# Designing a Minibinder Against YbeY: Worked Substitutions

The target is the endoribonuclease YbeY from Myxococcia.

Target sequence: MTVCLAIAPGGAGLPAAAAKRLRARARRLLGAVGENRSELSIALVDDARMCALNTEWRGKRRTTDVLAFPLREGEGADHCRGLLGDVVIGVETARRRARSRHRALDDELARLLVHGVLHLLGFDHVRESEARAMRAEERRLLRLVRCDGPAQRWR

Starting minibinder, 68 residues: MSKKTNKLLIKAARVLELRLRRAGKEPDYLAHERGTEIARKVKNEMKEKGEKLTVEQILKRIFELANE

The structures and binding outcomes below are all computed, estimated from predicted interfaces, and none has been measured.

## V15L + H32D

The starting minibinder is the first reference. Val15 sits in helix 1 and gains a slightly larger aliphatic side chain; His32 sits in helix 2 and becomes acidic. How does the design compare?

Result: The calculation strongly disfavors this design, so the starting minibinder remains the reference. There, binder Val15 lies only lightly against target His79, Cys80 and Leu83, while binder His32 packs against target Ala6 and Ala43 and hydrogen-bonds to target Asp86. The model finds no reliable placement for the new design, so its contacts cannot be read. A likely problem is that Asp32 would bring a negative charge towards Asp86, but the pair does not show how much Leu15 matters.

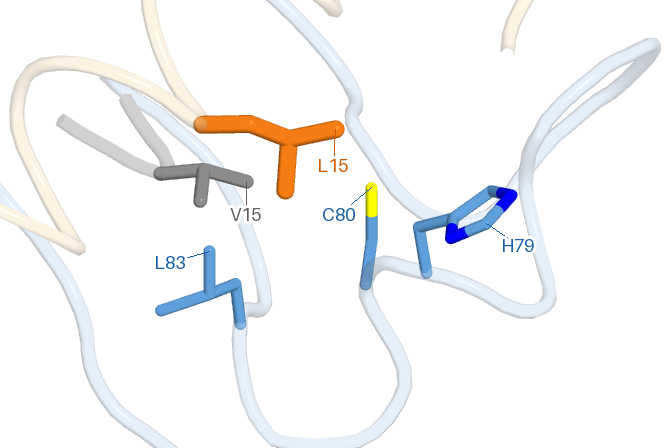
Close-up of V15L near target His79, Cys80 and Leu83, with the old side chain in gray, the new one in orange and the target's residues in blue. These views use one predicted model apiece and draw its polar contacts as dashes; some don't hold up in repeat predictions, and the text doesn't count them.

## H32W + V55I

Position 32 in helix 2 now receives a large aromatic side chain in place of His. In helix 3, Val55 becomes Ile, which is one carbon larger. Does the pair help?

Result: Yes, this design is favored by the calculation and becomes the new reference. Binder Trp32 keeps the packing on target Ala6 and Ala43 and the hydrogen bond to Asp86, and it adds packing on target Leu53. Ile55 touches the same target residues as Val55 did, Gly76 and His79. The larger aromatic surface of Trp probably suits this mostly nonpolar patch, though the two substitutions were not separated.

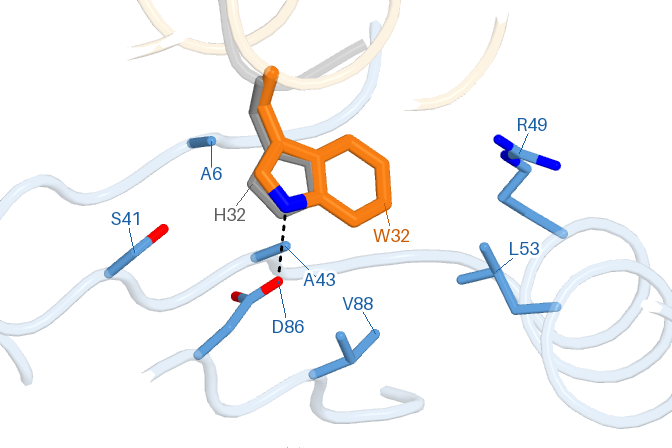
Close-up of H32W among target residues Ala6, Ser41, Ala43, Arg49, Leu53, Asp86 and Val88.

## Y29H + W32D

Both substitutions fall in helix 2 of the reference, which now carries Trp32 and Ile55. Tyr29 becomes the smaller, more polar His, and Trp32 becomes Asp. What happens when two aromatic residues are replaced together?

Result: The design is disfavored by a wide margin, and the reference stands. In that reference, binder Tyr29 packs along target Ala6, Ile7, Ala8 and Pro9, while Trp32 covers Ala6, Ala43 and Leu53 and hydrogen-bonds to Asp86. With His29 and Asp32 the model cannot settle on a dependable pose, so no replacement contacts can be named. The loss of nonpolar surface is a plausible cause, but the result belongs to the pair.

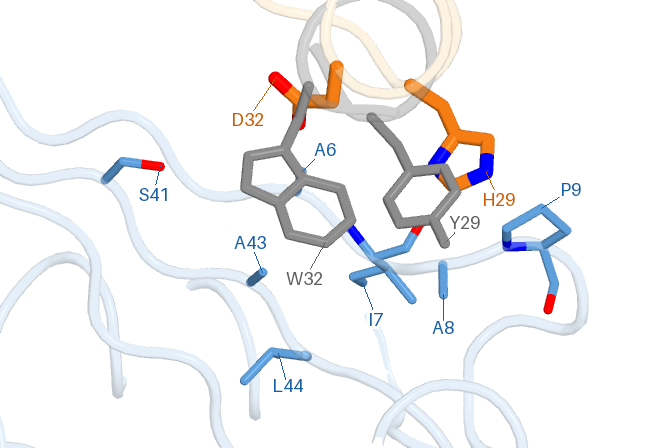
Close-up of Y29H and W32D with target residues Ala6, Ile7, Ala8, Pro9, Ser41, Ala43 and Leu44.

## D28N + I38A

Asp28, in helix 2, loses its negative charge but keeps nearly the same size as Asn. Further along the same helix, Ile38 shrinks to Ala. Is the reference improved?

Result: The calculation favors this design, which becomes the reference. Binder Asp28 packs only on target Cys4; Asn28 keeps that contact, adds Ala6, and its side chain hydrogen-bonds to the backbone of target Leu5. Position 38 has no lasting target contact before or after. Elsewhere, binder Lys11 gains packing on target Ala77. Removing the charge at position 28 may suit this stretch of the target better, but a contribution from Ala38 cannot be excluded.

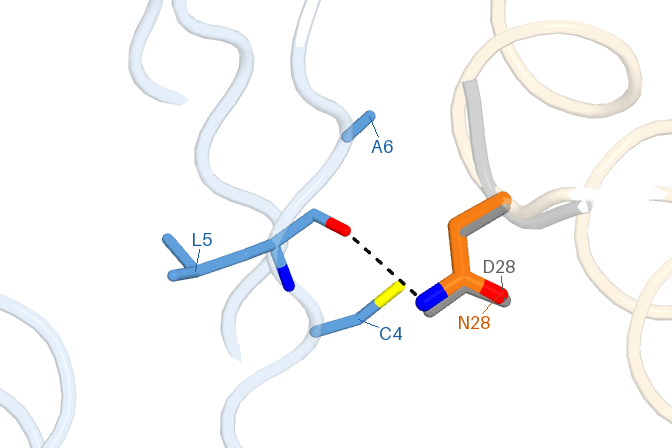
Close-up of D28N beside target residues Cys4, Leu5 and Ala6.

## R40K + K52V

The reference now contains Asn28, Trp32, Ala38 and Ile55. In helix 2, Arg40 becomes Lys, another positively charged residue. In the loop before helix 3, Lys52 becomes the nonpolar Val. Does either change register?

Result: The design is neither favored nor disfavored, and the reference is kept. Binder Arg40 packs on target Glu56, and so does Lys40. Residue 52 has no stable contact with the target in either form. Keeping a positive charge beside an acidic target residue probably explains why position 40 accepts the exchange.

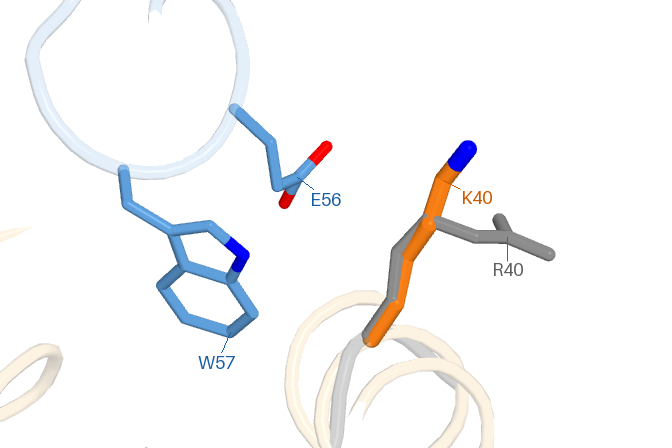
Close-up of R40K near target Glu56 and Trp57.

## A23S + R40K

The same exchange at position 40 returns, this time with Ala23 in helix 1 becoming Ser, a small change that adds polarity. Does the new partner alter the outcome?

Result: The calculation shows no meaningful preference, so the reference is unchanged. Lys40 again packs on target Glu56 as Arg40 does. Neither Ala23 nor Ser23 holds a steady contact with the target, which fits a change that the predicted interface hardly registers.

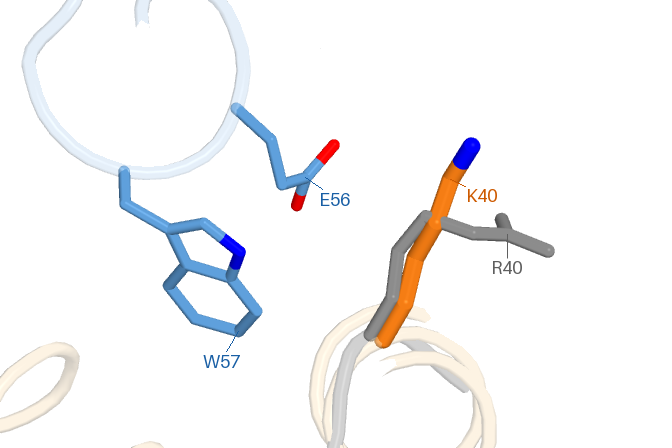
Close-up of R40K, with target Glu56 and Trp57 drawn.

## Y29H + W32D

This helix 2 pair is now placed in a reference that also carries Asn28 and Ala38. Does the changed background make His29 and Asp32 acceptable?

Result: No, the design is again strongly disfavored, and the reference remains. This time the contacts can be read. His29 packs on target Ala6 and Ala43 and hydrogen-bonds to Ser41, but it no longer lines Ile7, Ala8 and Pro9. Asp32 packs on target Pro9, and its backbone hydrogen-bonds to Arg49; Trp32's contacts with Ala6, Ala43, Leu53 and Asp86 are gone.

Binder Leu30 gains packing on target Phe69 and Asp86 and a backbone hydrogen bond to Arg49. In exchange, Asn28 loses Cys4 and its bond to the Leu5 backbone, and Lys11 loses Ala77. The new polar contacts apparently do not repay the lost aromatic packing.

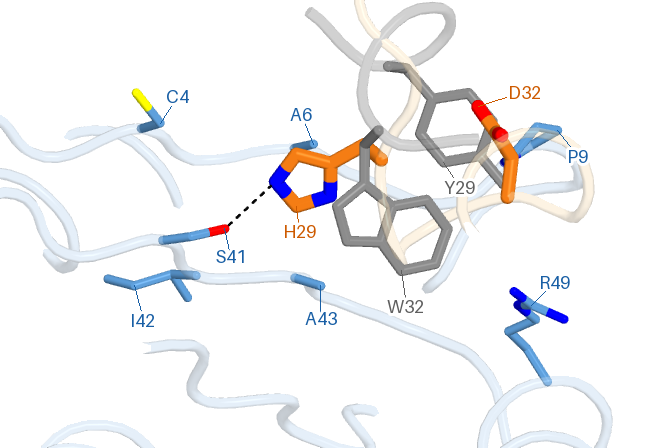
Close-up of Y29H and W32D, the old binder laid onto the new pose, with target residues Cys4, Ala6, Pro9, Ser41, Ile42, Ala43 and Arg49.

## R14E + Y29R

Arg14 in helix 1 reverses its charge to become Glu, while Tyr29 in helix 2 exchanges an aromatic ring for a positively charged chain. How does the calculation judge the two together?

Result: Strongly disfavored, so neither substitution is carried forward. In the reference, binder Arg14 packs on target Leu71 and Asp86 and forms a salt bridge with Asp86; Tyr29 packs on Ala6, Ile7, Ala8 and Pro9. The new design yields no trustworthy pose. Glu14 would probably replace attraction to Asp86 with repulsion, although Arg29 could also contribute to the failure.

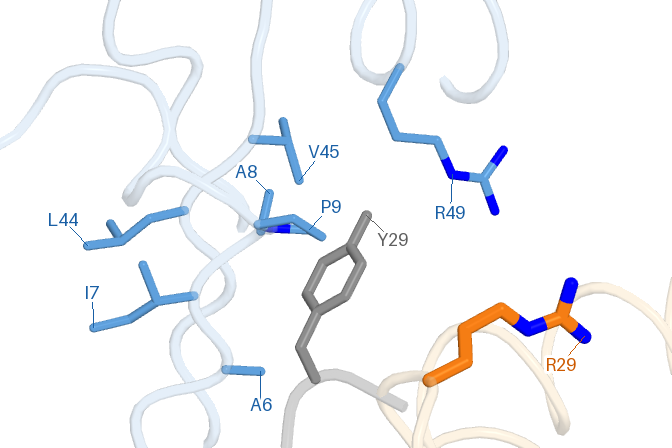
Close-up of Y29R, the variant laid onto the earlier design's pose, with target residues Ala6, Ile7, Ala8, Pro9, Leu44, Val45 and Arg49.

## R40K + N67D

Arg40 in helix 2 becomes Lys once more, now alongside a substitution near the end of helix 3, where neutral Asn67 becomes acidic Asp. Is the added charge noticed?

Result: The two designs are level by the calculation, and the reference stays. Lys40 preserves the packing on target Glu56. Residue 67 makes no persistent target contact as Asn or Asp, so its new charge probably lies too far from the interface to matter much.

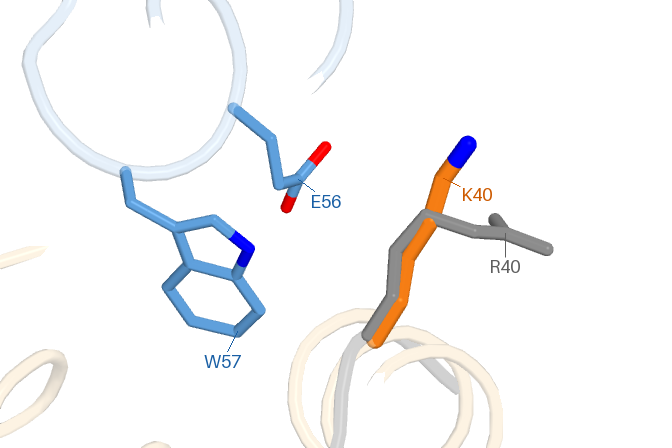
Close-up of R40K beside target Glu56 and Trp57.

## K7E + I62V

Lys7 in helix 1 changes from positive to negative, and Ile62 in helix 3 is trimmed to Val. Does a full charge reversal move the prediction?

Result: This design is neither favored nor disfavored, leaving the reference in place. Neither position holds a lasting contact with the target before or after substitution. A charge reversal probably has little effect here because no target partner is close by.

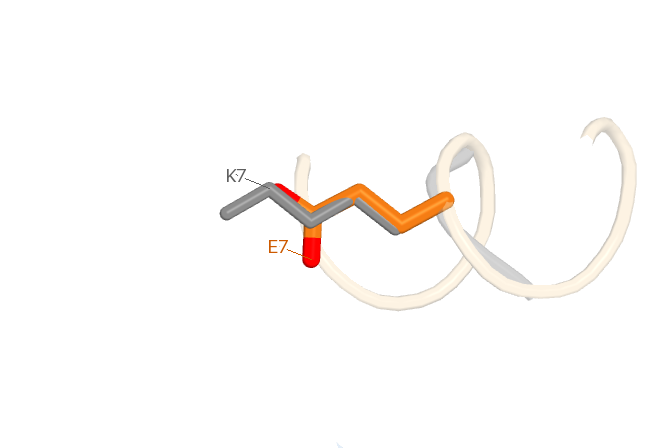
Close-up of K7E, where no target residue is close enough to be drawn.

## E26F + L65V

Glu26, in the loop between helices 1 and 2, gives way to a large aromatic residue. Leu65 in helix 3 becomes the slightly smaller Val. Can an aromatic side chain help from this loop?

Result: The calculation finds the design about equal to the reference, which is retained. Phe26 gains no steady target contact, just as Glu26 had none, and residue 65 is equally uninvolved. Aromatic surface presumably helps only where there is target surface for it to cover.

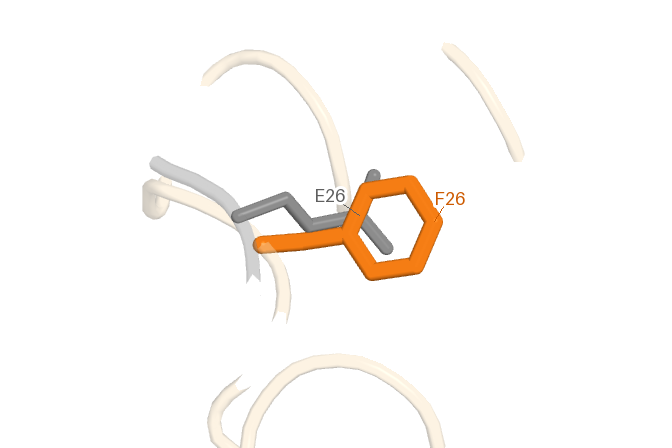
Close-up of E26F, with no target residue near enough to be drawn.

## L65V + E68Q

Val65 in helix 3 is now combined with a change at the last residue, where Glu68 loses its charge as Gln. Does the pair shift the balance?

Result: No clear preference emerges, and the reference carries on. Neither residue touches the target steadily in either version. The neutral outcome fits two positions lying away from the predicted interface.

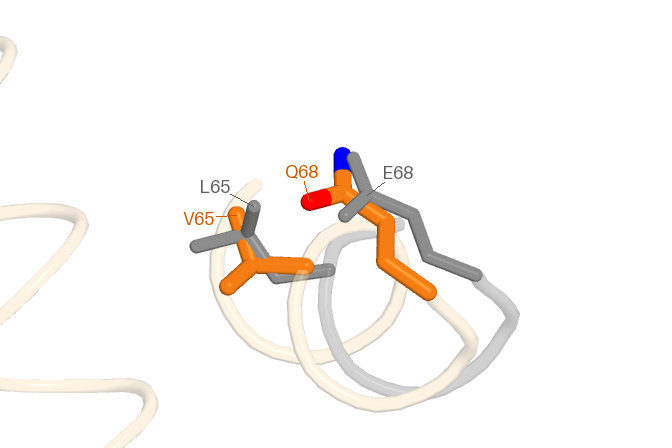
Close-up of L65V and E68Q, with no target residue close enough to be drawn.

## R14L + E33Q

Two charged residues become neutral: Arg14 in helix 1 turns into nonpolar Leu, and Glu33 in helix 2 into polar Gln. Can packing and polarity stand in for charge?

Result: The design is strongly disfavored, and the reference holds. Leu14 still packs on target Leu71 and Asp86 but loses Arg14's salt bridge with Asp86. Glu33's salt bridge with target Arg49 fades to slight contact from Gln33.

Other contacts shift too. Binder Glu37 loses its salt bridge with Arg49, Asn6 its hydrogen bond to the Trp57 backbone, and Lys11 its packing on Ala77. Binder Glu17 now sits near like-charged Asp86. Arg22 gains a salt bridge with target Glu39 and Trp32 packs on Val45, evidently without compensating. Lost charge pairing is the likely theme, but the shares of positions 14 and 33 remain unknown.

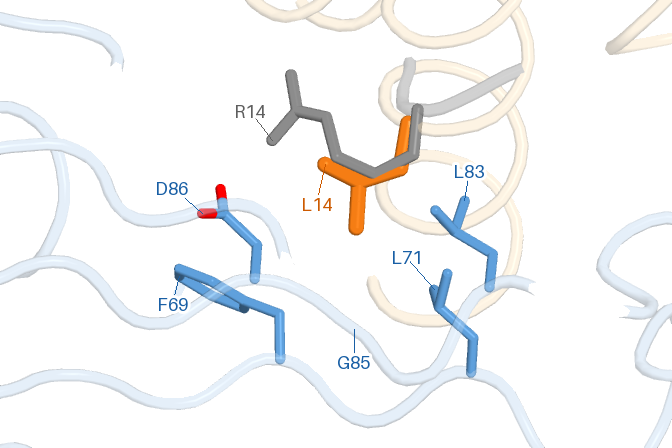
Close-up of R14L with target residues Phe69, Leu71, Leu83, Gly85 and Asp86.

## K11Y + E33P

Lys11 in helix 1 becomes aromatic Tyr, and Glu33 in helix 2 becomes Pro. Both positions lose their charge. What does the calculation make of that?

Result: It strongly disfavors the design, so both original residues stay. Binder Lys11 packs on target Leu71, Gly76, Ala77 and Cys80, and its side chain hydrogen-bonds to the backbone of Glu73 and Glu75. Glu33 forms a salt bridge with Arg49. No credible pose emerges for the new design. Pro33 cannot supply the negative charge that pairs with Arg49, a probable part of the trouble, but Tyr11 may be equally to blame.

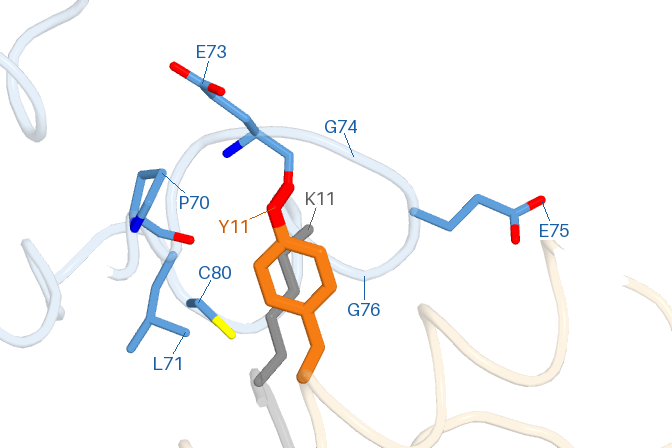
Close-up of K11Y with target residues Pro70, Leu71, Glu73, Gly74, Glu75, Gly76 and Cys80.

## L18I + N28L

Leu18 in helix 1 becomes its isomer Ile, and Asn28 in helix 2 becomes nonpolar Leu. Is the polar side chain at position 28 needed?

Result: The design is neither favored nor disfavored, and the reference keeps its place. Ile18 packs on target Leu83 as Leu18 does. Leu28 retains packing on target Ala6 but gives up Cys4 and the hydrogen bond to the Leu5 backbone, while binder Tyr29 gains packing on Val45. Position 28 may therefore tolerate either uncharged residue, with nonpolar packing perhaps offsetting the lost bond.

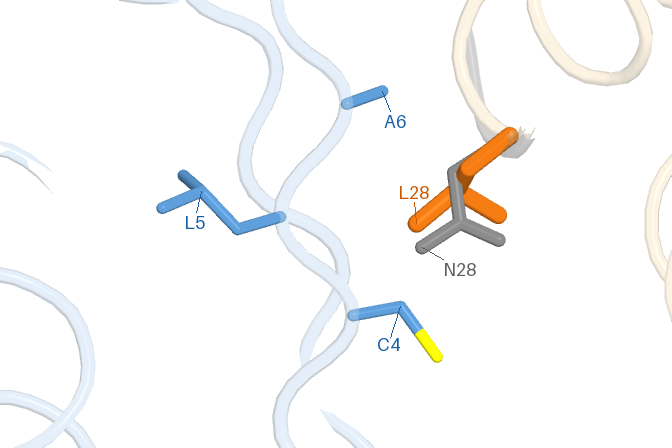
Close-up of N28L near target Cys4, Leu5 and Ala6.

## L9F + E56N

Leu9 in helix 1 becomes aromatic Phe. In helix 3, binder Glu56 becomes Asn, which is shorter and uncharged. Does the reference gain from the pair?

Result: It does not; the calculation disfavors the design, and the reference is kept. Phe9 packs on target Trp57, as Leu9 does. Asn56 keeps the hydrogen bond to target His79 but loses the packing on it, and binder Ala39 loses its contact with Trp57. The shorter side chain at position 56 may cover His79 less well, but Phe9 could also be responsible.

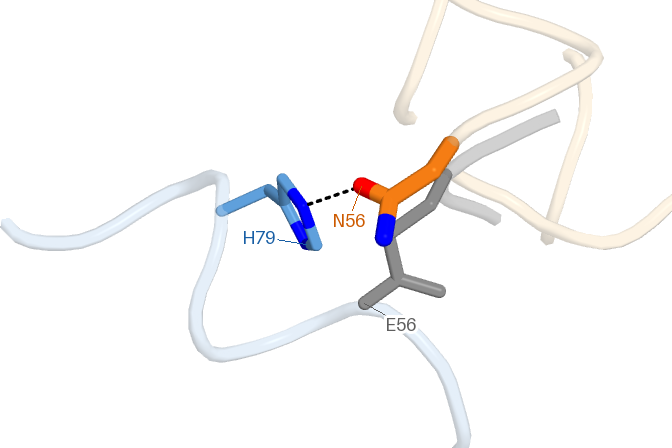
Close-up of E56N beside target His79.

## The Final Design

The best design overall is the reference established by D28N + I38A, which also carries H32W + V55I. The calculation strongly favors it over the starting minibinder.

Final sequence: MSKKTNKLLIKAARVLELRLRRAGKEPNYLAWERGTEAARKVKNEMKEKGEKLTIEQILKRIFELANE

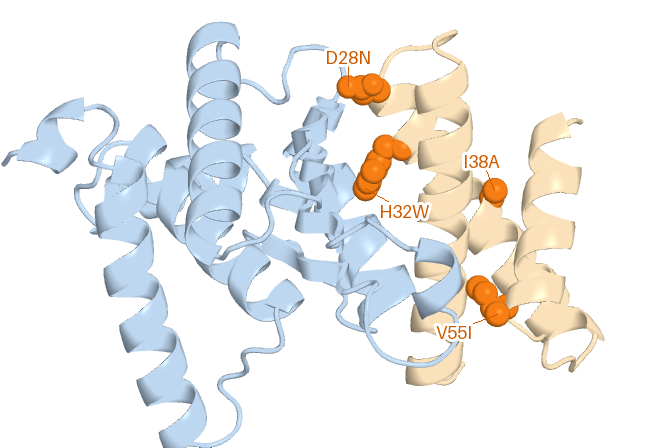
The whole final complex, with the target in pale blue, the binder in pale orange and the side chains that differ from the start shown as orange spheres.

## What This Target Wants From a Binder

The predictions favor a broad aromatic surface from helix 2. Trp32 covers target Ala6, Ala43 and Leu53 while bonding to Asp86, and Tyr29 lines the stretch from Ala6 to Pro9. Asp32 is best avoided: every design containing it is strongly disfavored, though always with a second substitution. His29 and Arg29 also appear only in strongly disfavored pairs.

Charge should match the target. The predictions favor keeping Arg14 opposite Asp86 and Glu33 opposite Arg49, and Lys11 where it reaches the Glu73 and Glu75 backbone. Their replacements all fared badly, but none was tested alone. Position 40 needs only a positive residue beside target Glu56, since Arg and Lys score alike.

At position 28, uncharged Asn or Leu appears suitable. Leu or Ile serves at position 18, against Leu83. Retaining binder Glu56 against His79 is the cautious choice. Positions without steady target contact, such as 7, 23, 26, 52, 62, 65, 67 and 68, offer little predicted leverage over binding, so further effort is better spent on the residues that meet the target.